# Nanobody replacements against brain fatty acid-binding protein

Target, brain fatty acid-binding protein: MVEAFCATWKLTESQNFDEYMKALGVGFATRQVGNVTKPTVIISQEGDRVVIRTQSTFKNTEISFHLGEEFDETTADDRNCKSVVSLDGDKLVHVQKWDGKETNFVREIKDGKMIMTLTFGDVVAVRHYEKA

Starting nanobody binder, numbered sequentially along its chain: QVQLVESGGGLVQAGGSLRLSCAASGFLFSNSLMGWYRQAPGKQRELVAAIFSDGSTYYADFVEGRFTISRGNAKNTVYLQMNSLSVEDTAVYYCATILFGSGGLAFDYWGQGTQVTVSS

Structure prediction before any mutation:
């Protein structure tokens, strides 16, 4: 089922992402650059491992993991997290934990597009991706 | 210590041009992201233009091809060439950089700002 997510994805639409970053404590200048950056996200499988690469003019990141297995992640905004990525039905769920806090990204495929929902406390952001 | 000092602001008639400069010190300038932001009275501060360490650039939609951001790495200076100015461009213009500190946190660093006033 993770195969449905394996593609090169480009950001096309974003809602409430500034408020999400603000809630995480991201500074104003950084948020403004983040709001205008349109990353490319490459999801692939390498054997049993899933690899997610995010590429942008601001910052590039890569994570590699086994589904359901905790791993160390340094995020684009430089949080050092304990993270788990798992499948919940048709959804790819990514949970990040740091300093007693938690955020999650839920990715789902709808009509050939990837919809990513980001949640931190009461703040919800939605980002839309299309195949490149 | 990080320092950003803007200059080149002033009063200009609509249709005119100004060149803003931002002198930077206290960090490795050639590897930095540099940005120009502005704040008009009663409005929120907004990103005008950014230049990334690889030389790529971003411009806000309202710039409409009128402004050019550039960097002089030998002088540790970022520039904003502003042409075809209109009254709507009246604002305090700020230079900023984003640096990653020890411990991995990104920090915003700001200059003091330079006033640009466009008269009709």
């Amino acid at each position: 089922m993770v195969e449905a997510f394996c593609a090169t994805w480009k950001l096309t639409e974003s809602q409430n992402f500034d408020e999400y970053m603000k809630a995480l404590g991201v500074g104003f200048a950084t948020r403004q650059v983040g709001n205008v950056t349109k990353p490319t996200v490459i999801i692939s499988q390498e054997g049993d491992r899933v690899v997610i690469r995010t590429q942008s003019t601001f910052k590039n990141t890569e994570i590699s993991f086994h589904l359901g297995e905790e791993f160390d992640e340094t995020t684009a905004d430089d949080r050092n997290c304990k993270s788990v990525v798992s499948l919940d039905g048709d959804k790819l769920v990514h949970v990040q934990k740091w300093d007693g806090k938690e955020t999650n990204f839920v990715r789902e495929i709808k009509d050939g597009k990837m919809i990513m929902t980001l949640t931190f406390g009461d703040v919800v952001a939605v980002r839309h991706y299309e195949k490149a | 210590q990080v320092q950003l000092v803007e200059s080149g602001g002033g009063l200009v008639q609509a249709g005119g041009s100004l060149r803003l400069s931002c002198a930077a010190s206290g960090f490795l300038f050639s590897n930095s992201l540099m940005g120009w932001y502005r704040q008009a009275p009663g409005k929120q501060r907004e990103l005008v233009a950014a230049i990334f360490s690889d030389g790529s650039t971003y411009y806000a939609d309202f710039v409409e091809g009128r402004f050019t951001i550039s960097r002089g790495n030998a002088k540790n200076t970022v520039y904003l060439q502003m042409n075809s100015l209109s009254v709507e461009d009246t604002a305090v213009y700020y230079c900023a950089t984003i640096l990653f500190g020890s411990g991995g946190l990104a920090f915003d660093y700001w200059g003091q700002g330079t006033q640009v006033t466009v008269s009709s």

Every structure and binding effect described here is computed rather than measured.

## F52E

Binder Phe52, in CDR2, rests against target Val33, Thr57 and Phe58. Is the F52E candidate predicted to hold the target more tightly?

Result: Seemingly not; its modelled grip loosens, and Phe52 stays. No reliable pose emerges, but a charged carboxylate probably suits this largely nonpolar patch poorly.

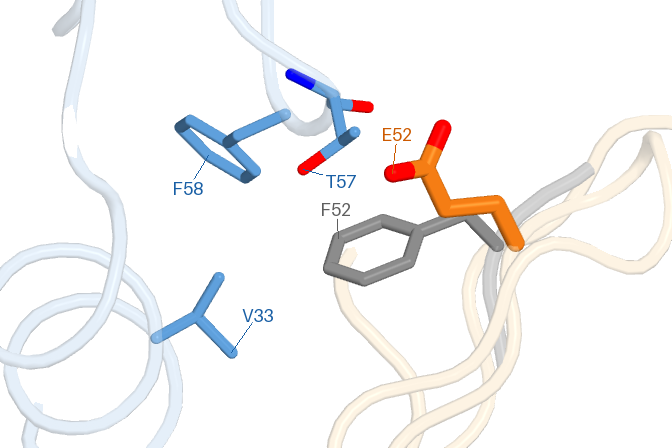
F52E laid onto the parent's pose by target Val33, Thr57 and Phe58, with the old side chain gray, the new one orange and target residues blue. Here and below, any dashes link polar atoms that lie close in one sampled model; the text goes by what most predictions agree on, which may be fewer bonds.

## I98V

Binder Ile98, in CDR3, touches target Ala29, Thr30, Val33 and Phe58. Does I98V improve complementarity at the interface?

Result: No, predicted binding is essentially unchanged, and Ile98 stays. Valine loses target Val33 but keeps the other contacts, so a slightly shorter hydrophobic side chain appears sufficient.

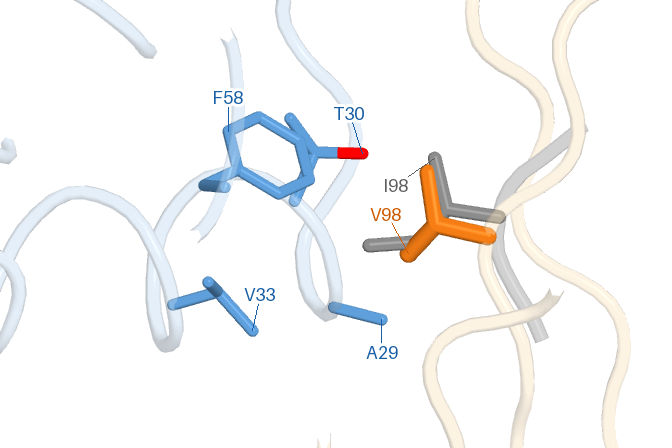
I98V with target Ala29, Thr30, Val33 and Phe58.

## G103N

Binder Gly103, in CDR3, grazes target Asp78. Does the G103N candidate retain, exceed or fall short of the parent sequence's predicted binding?

Result: It retains it, and the replacement is not adopted. Asparagine finds no lasting target contact, which may explain the lack of effect.

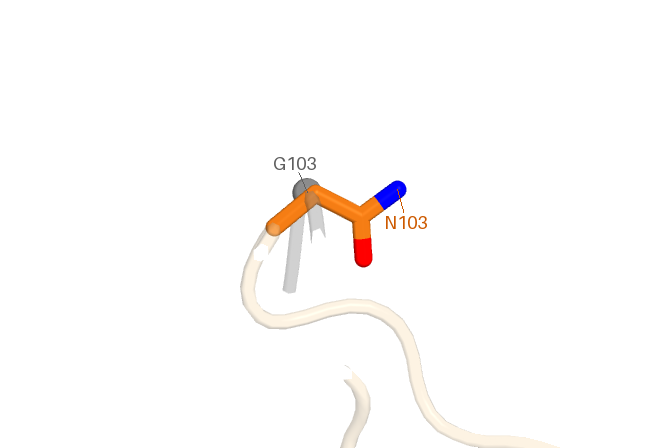
G103N, with no target residue near enough to draw.

## L33I

Binder Leu33, in CDR1, lies against target Val33 and Phe58. In the model, does L33I tighten or loosen the complex?

Result: It tightens the modelled complex, and L33I enters the parent sequence. Isoleucine touches the same residues, while binder Leu47 loses contact with target Val36. Branching nearer the backbone may fit this hydrophobic patch better, but the contacts do not explain the gain.

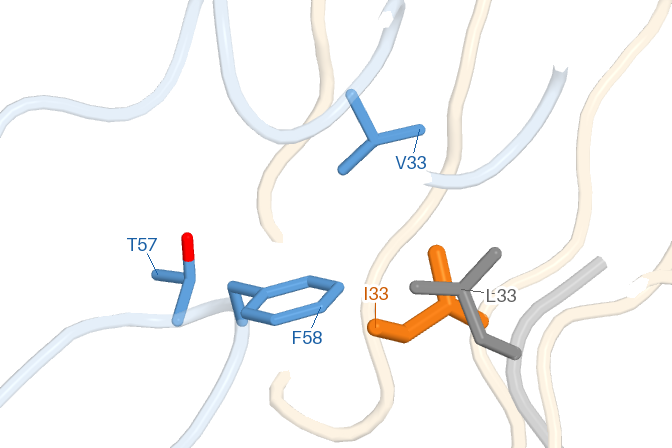
L33I with target Val33, Thr57 and Phe58.

## L105H

Binder Leu105, in CDR3, leans on target Asp78 and hydrogen-bonds to it through its own backbone. Is L105H predicted to strengthen or weaken binding?

Result: It is predicted to strengthen it, and is carried forward. Histidine still touches Asp78 and hydrogen-bonds to the backbone of target Asp77, although the backbone bonds from binder positions 104 and 105 to Asp78 disappear. A polar side chain plausibly suits this acidic stretch better than leucine.

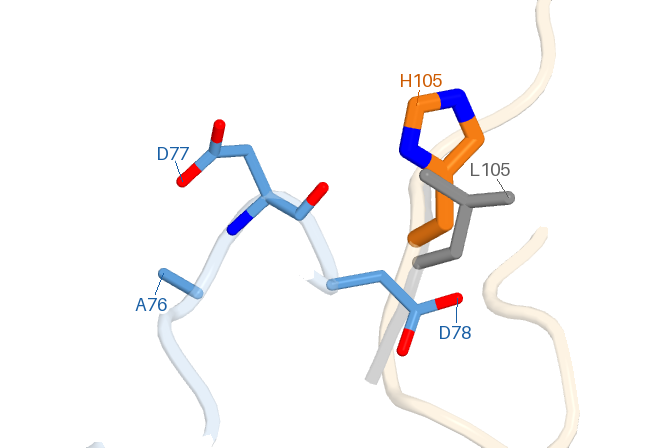
L105H with target Ala76, Asp77 and Asp78.

## D54L

Binder Asp54, in CDR2, makes only glancing contact with target Thr57. Is D54L harmful or helpful to the complex?

Result: Neither; it is predicted to be roughly neutral, and Asp54 stays. Leucine makes no consistent contact, suggesting that this position lies at the fringe of the interface.

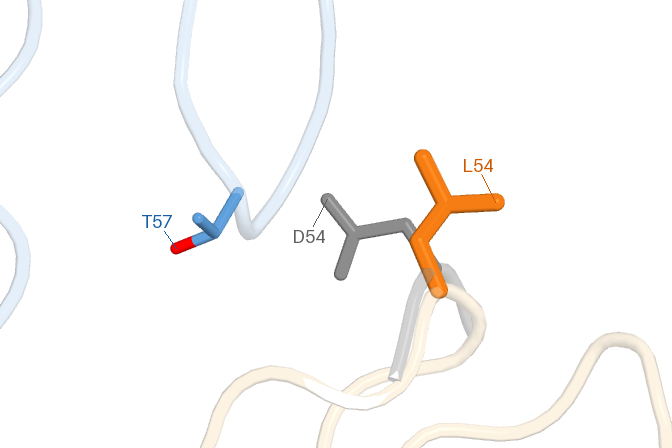
D54L with target Thr57.

## H105W

Binder His105 touches target Asp78 and hydrogen-bonds to the backbone of target Asp77. Is the H105W candidate expected to hold the target more tightly?

Result: Seemingly not; its predicted grip loosens, and the parent sequence keeps histidine. Tryptophan contacts Asp78 much as leucine does, backbone hydrogen bond included, but lacks the bond to Asp77. Its added bulk apparently cannot substitute for that polar contact.

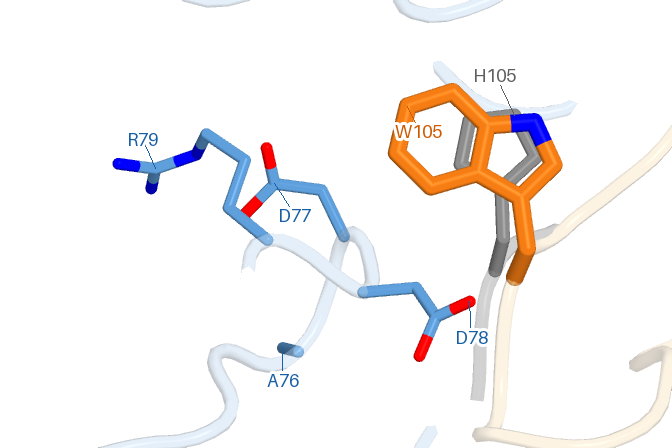
H105W with target Ala76, Asp77, Asp78 and Arg79.

## G104K

The backbone of binder Gly104, in CDR3, hydrogen-bonds to target Lys59. Does G104K improve complementarity at the interface?

Result: Yes, predicted binding improves, and G104K joins the parent sequence. Lysine gives up that bond and only brushes target Asp78, but its neighbours shift. Binder Phe100 now touches Asp78, the backbone of binder Gly101 hydrogen-bonds to it, and binder His105 moves from Asp78 to target Arg79. The gain may come from a reshaped loop, perhaps aided by positive charge near the acidic surface, though no salt bridge appears.

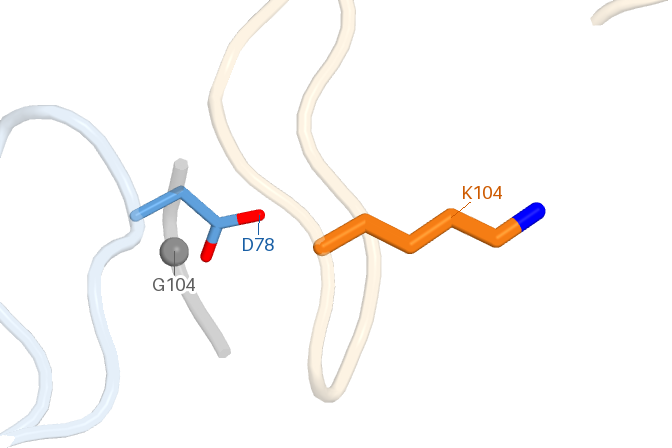
G104K with target Asp78, the old binder laid onto the new pose.

## A106V

Binder Ala106, in CDR3, shares a backbone-to-backbone hydrogen bond with target Asp77. Does the A106V candidate match, exceed or fall short of the parent sequence's predicted binding?

Result: It roughly matches it, so Ala106 stays. Valine keeps the bond and adds packing against target Thr30 and Asp77. The backbone contact, which either residue supplies, seems to matter more than the extra surface.

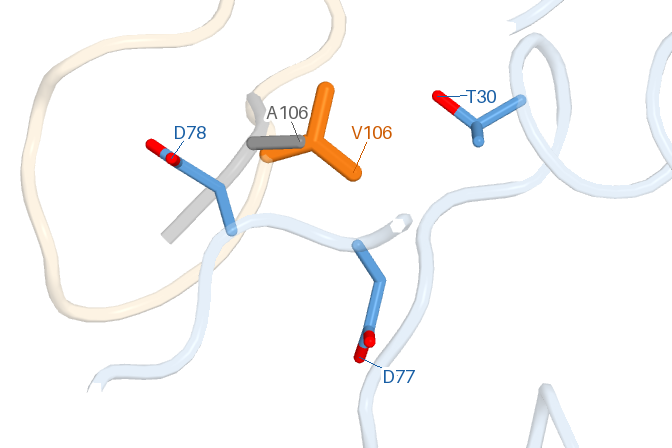
A106V with target Thr30, Asp77 and Asp78.

## D108T

Binder Asp108, in CDR3, sits against target Gly27 and Ala29. It hydrogen-bonds to the target backbone at Phe28, Ala29 and Thr30, and to the Thr30 side chain. Does D108T tighten or loosen the modelled complex?

Result: It loosens the modelled complex greatly and is dropped. Threonine keeps only the Ala29 packing, and a gained contact between binder Tyr37 and target Phe28 does not compensate. Aspartate probably caps the start of a target helix, where exposed backbone NH groups welcome a carboxylate that the shorter, neutral threonine cannot imitate.

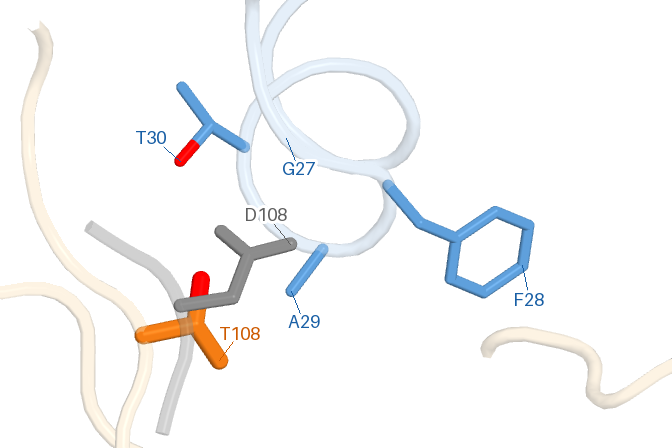
D108T with target Gly27, Phe28, Ala29 and Thr30.

## H105Q

In the current parent sequence, binder His105 rests against target Arg79. Is H105Q predicted to strengthen or weaken binding?

Result: It is predicted to strengthen it, and Gln105 is carried forward. On the target, glutamine touches Val26 and Arg79, hydrogen-bonds to Asp77 and the Leu24 backbone, and pairs backbone to backbone with Asp78. Binder Ile33 also picks up contact with target Val33 in this comparison. A slim, flexible amide probably reaches polar partners that rigid rings fit less well and leucine's side chain cannot bond with.

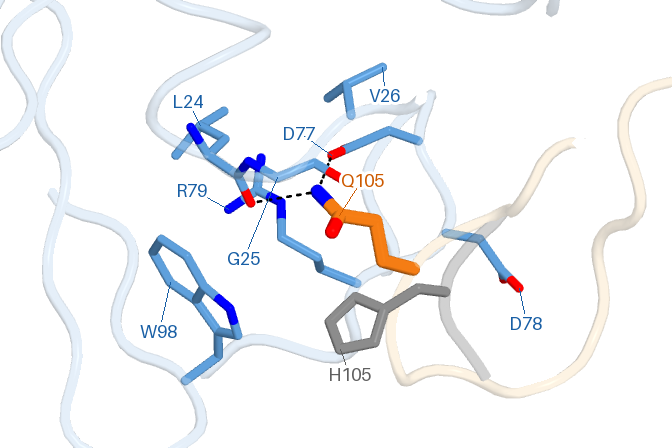
H105Q with target Leu24, Gly25, Val26, Asp77, Asp78, Arg79 and Trp98.

## D108Y

Binder Asp108 still touches target Gly27 and Ala29 and hydrogen-bonds along target Phe28 to Thr30. Is D108Y harmful or helpful to the complex?

Result: It is predicted to be very harmful, and Asp108 stays. The candidate cannot be placed reliably, so its contacts are unknown. Like threonine, tyrosine lacks the carboxylate, which is the likely cause, and its ring may also crowd the helix.

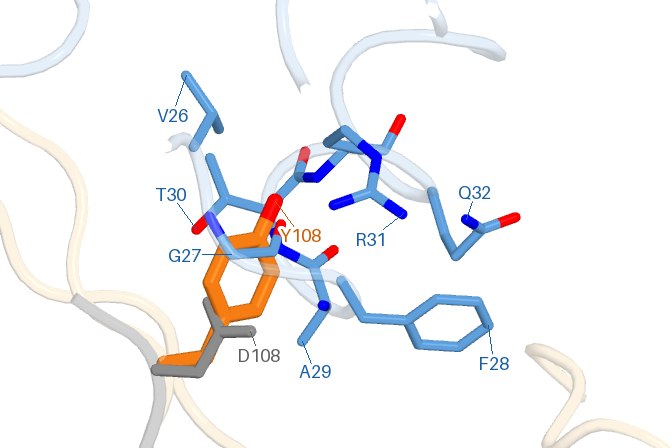
D108Y laid onto the parent's pose, with target Val26 through Gln32.

## I98N

Binder Ile98 now lies against target Thr30, Val33 and Phe58. Is the I98N candidate predicted to grip the target more tightly?

Result: Seemingly not; its modelled grip loosens sharply, and Ile98 stays. Asparagine only skims Thr30. Binder Tyr37 gains contact with target Phe28, but backbone pairing vanishes between binder Gly103 and target Asn80, and between binder Lys104 and Gln105 and target Asp78. Since valine is tolerated, hydrophobic packing here probably matters more than exact size and may also support the CDR3 loop.

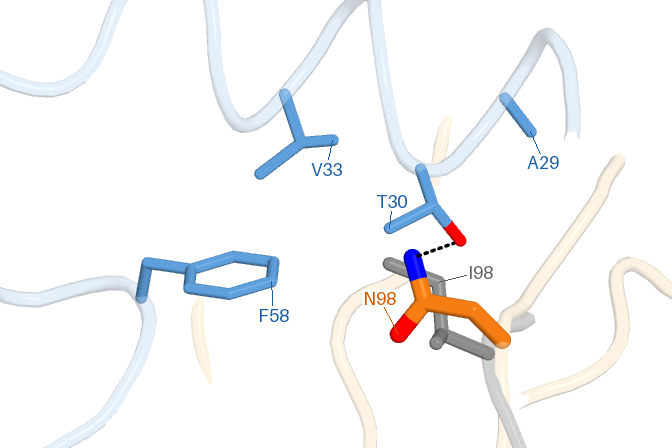
I98N with target Ala29, Thr30, Val33 and Phe58.

## F100M

Binder Phe100, in CDR3, contacts target Phe58, Lys59 and Asp78. Does F100M improve the fit at the interface?

Result: No, computed binding stays about the same, and Phe100 remains. Methionine reaches the same residues, while binder Ala106 gains packing against target Asp77 and binder Gln105 loses target Val26. A sizeable nonpolar side chain seems enough, with or without a ring.

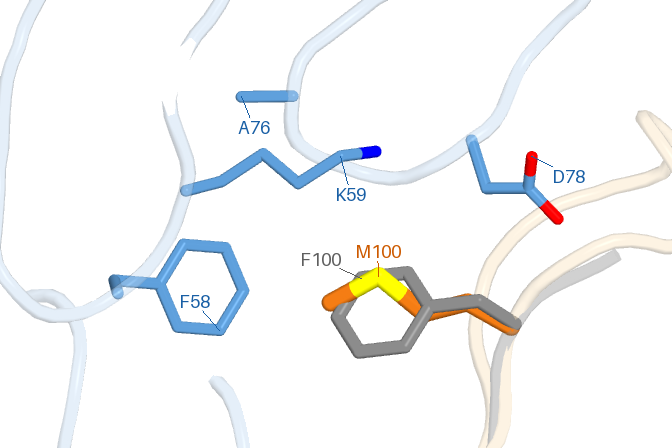
F100M with target Phe58, Lys59, Ala76 and Asp78.

## S56Q

Binder Ser56, in CDR2, scarcely reaches target Thr57. Does the S56Q candidate retain, exceed or fall short of the parent sequence's predicted binding?

Result: It retains it, and Ser56 stays. The longer glutamine settles against Thr57, but this contact is presumably too peripheral to matter.

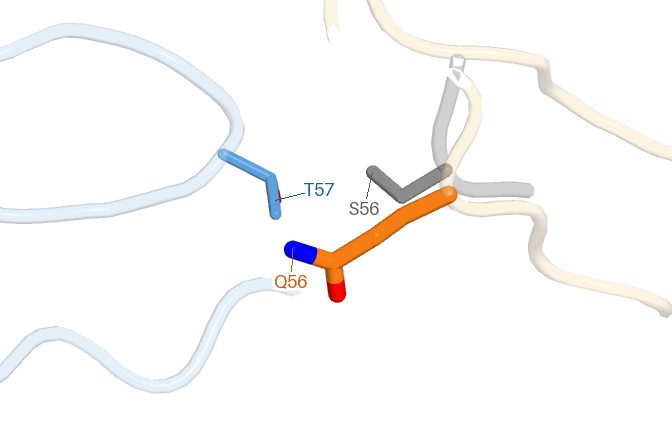
S56Q with target Thr57.

## What the target wants from a binder

The best design carries L33I + G104K + L105Q relative to the start, and its predicted binding is far better, with a confidently modelled interface.

Final sequence: QVQLVESGGGLVQAGGSLRLSCAASGFLFSNSIMGWYRQAPGKQRELVAAIFSDGSTYYADFVEGRFTISRGNAKNTVYLQMNSLSVEDTAVYYCATILFGSGKQAFDYWGQGTQVTVSS

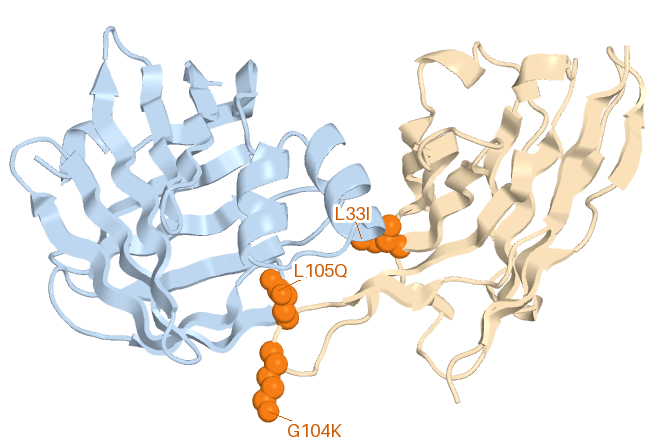
The whole final complex, with the target pale blue, the binder pale orange and side chains that differ from the start as orange spheres.

The predictions favor aspartate at binder position 108, hydrogen-bonded to the target helix at Phe28 to Thr30. Around target Val33 and Phe58 they favor nonpolar binder side chains: isoleucine over leucine at 33, phenylalanine at 52, isoleucine or valine at 98, and phenylalanine or methionine at 100. Binder Tyr37, Arg45, Leu47, Tyr58 and Trp110 also line the helix, though no candidate tests them.

Along target Asp77 to Asn80, the modelled interface relies largely on backbone hydrogen bonds from binder residues 101 to 106. Here the predictions favor lysine over glycine at 104 and a flexible, polar glutamine at 105. The replacements tried at binder positions 54, 56, 103 and 106 make little difference.

The predictions argue against glutamate at binder position 52, leucine or tryptophan at 105 and, most strongly, polar asparagine at 98 or loss of the carboxylate at 108.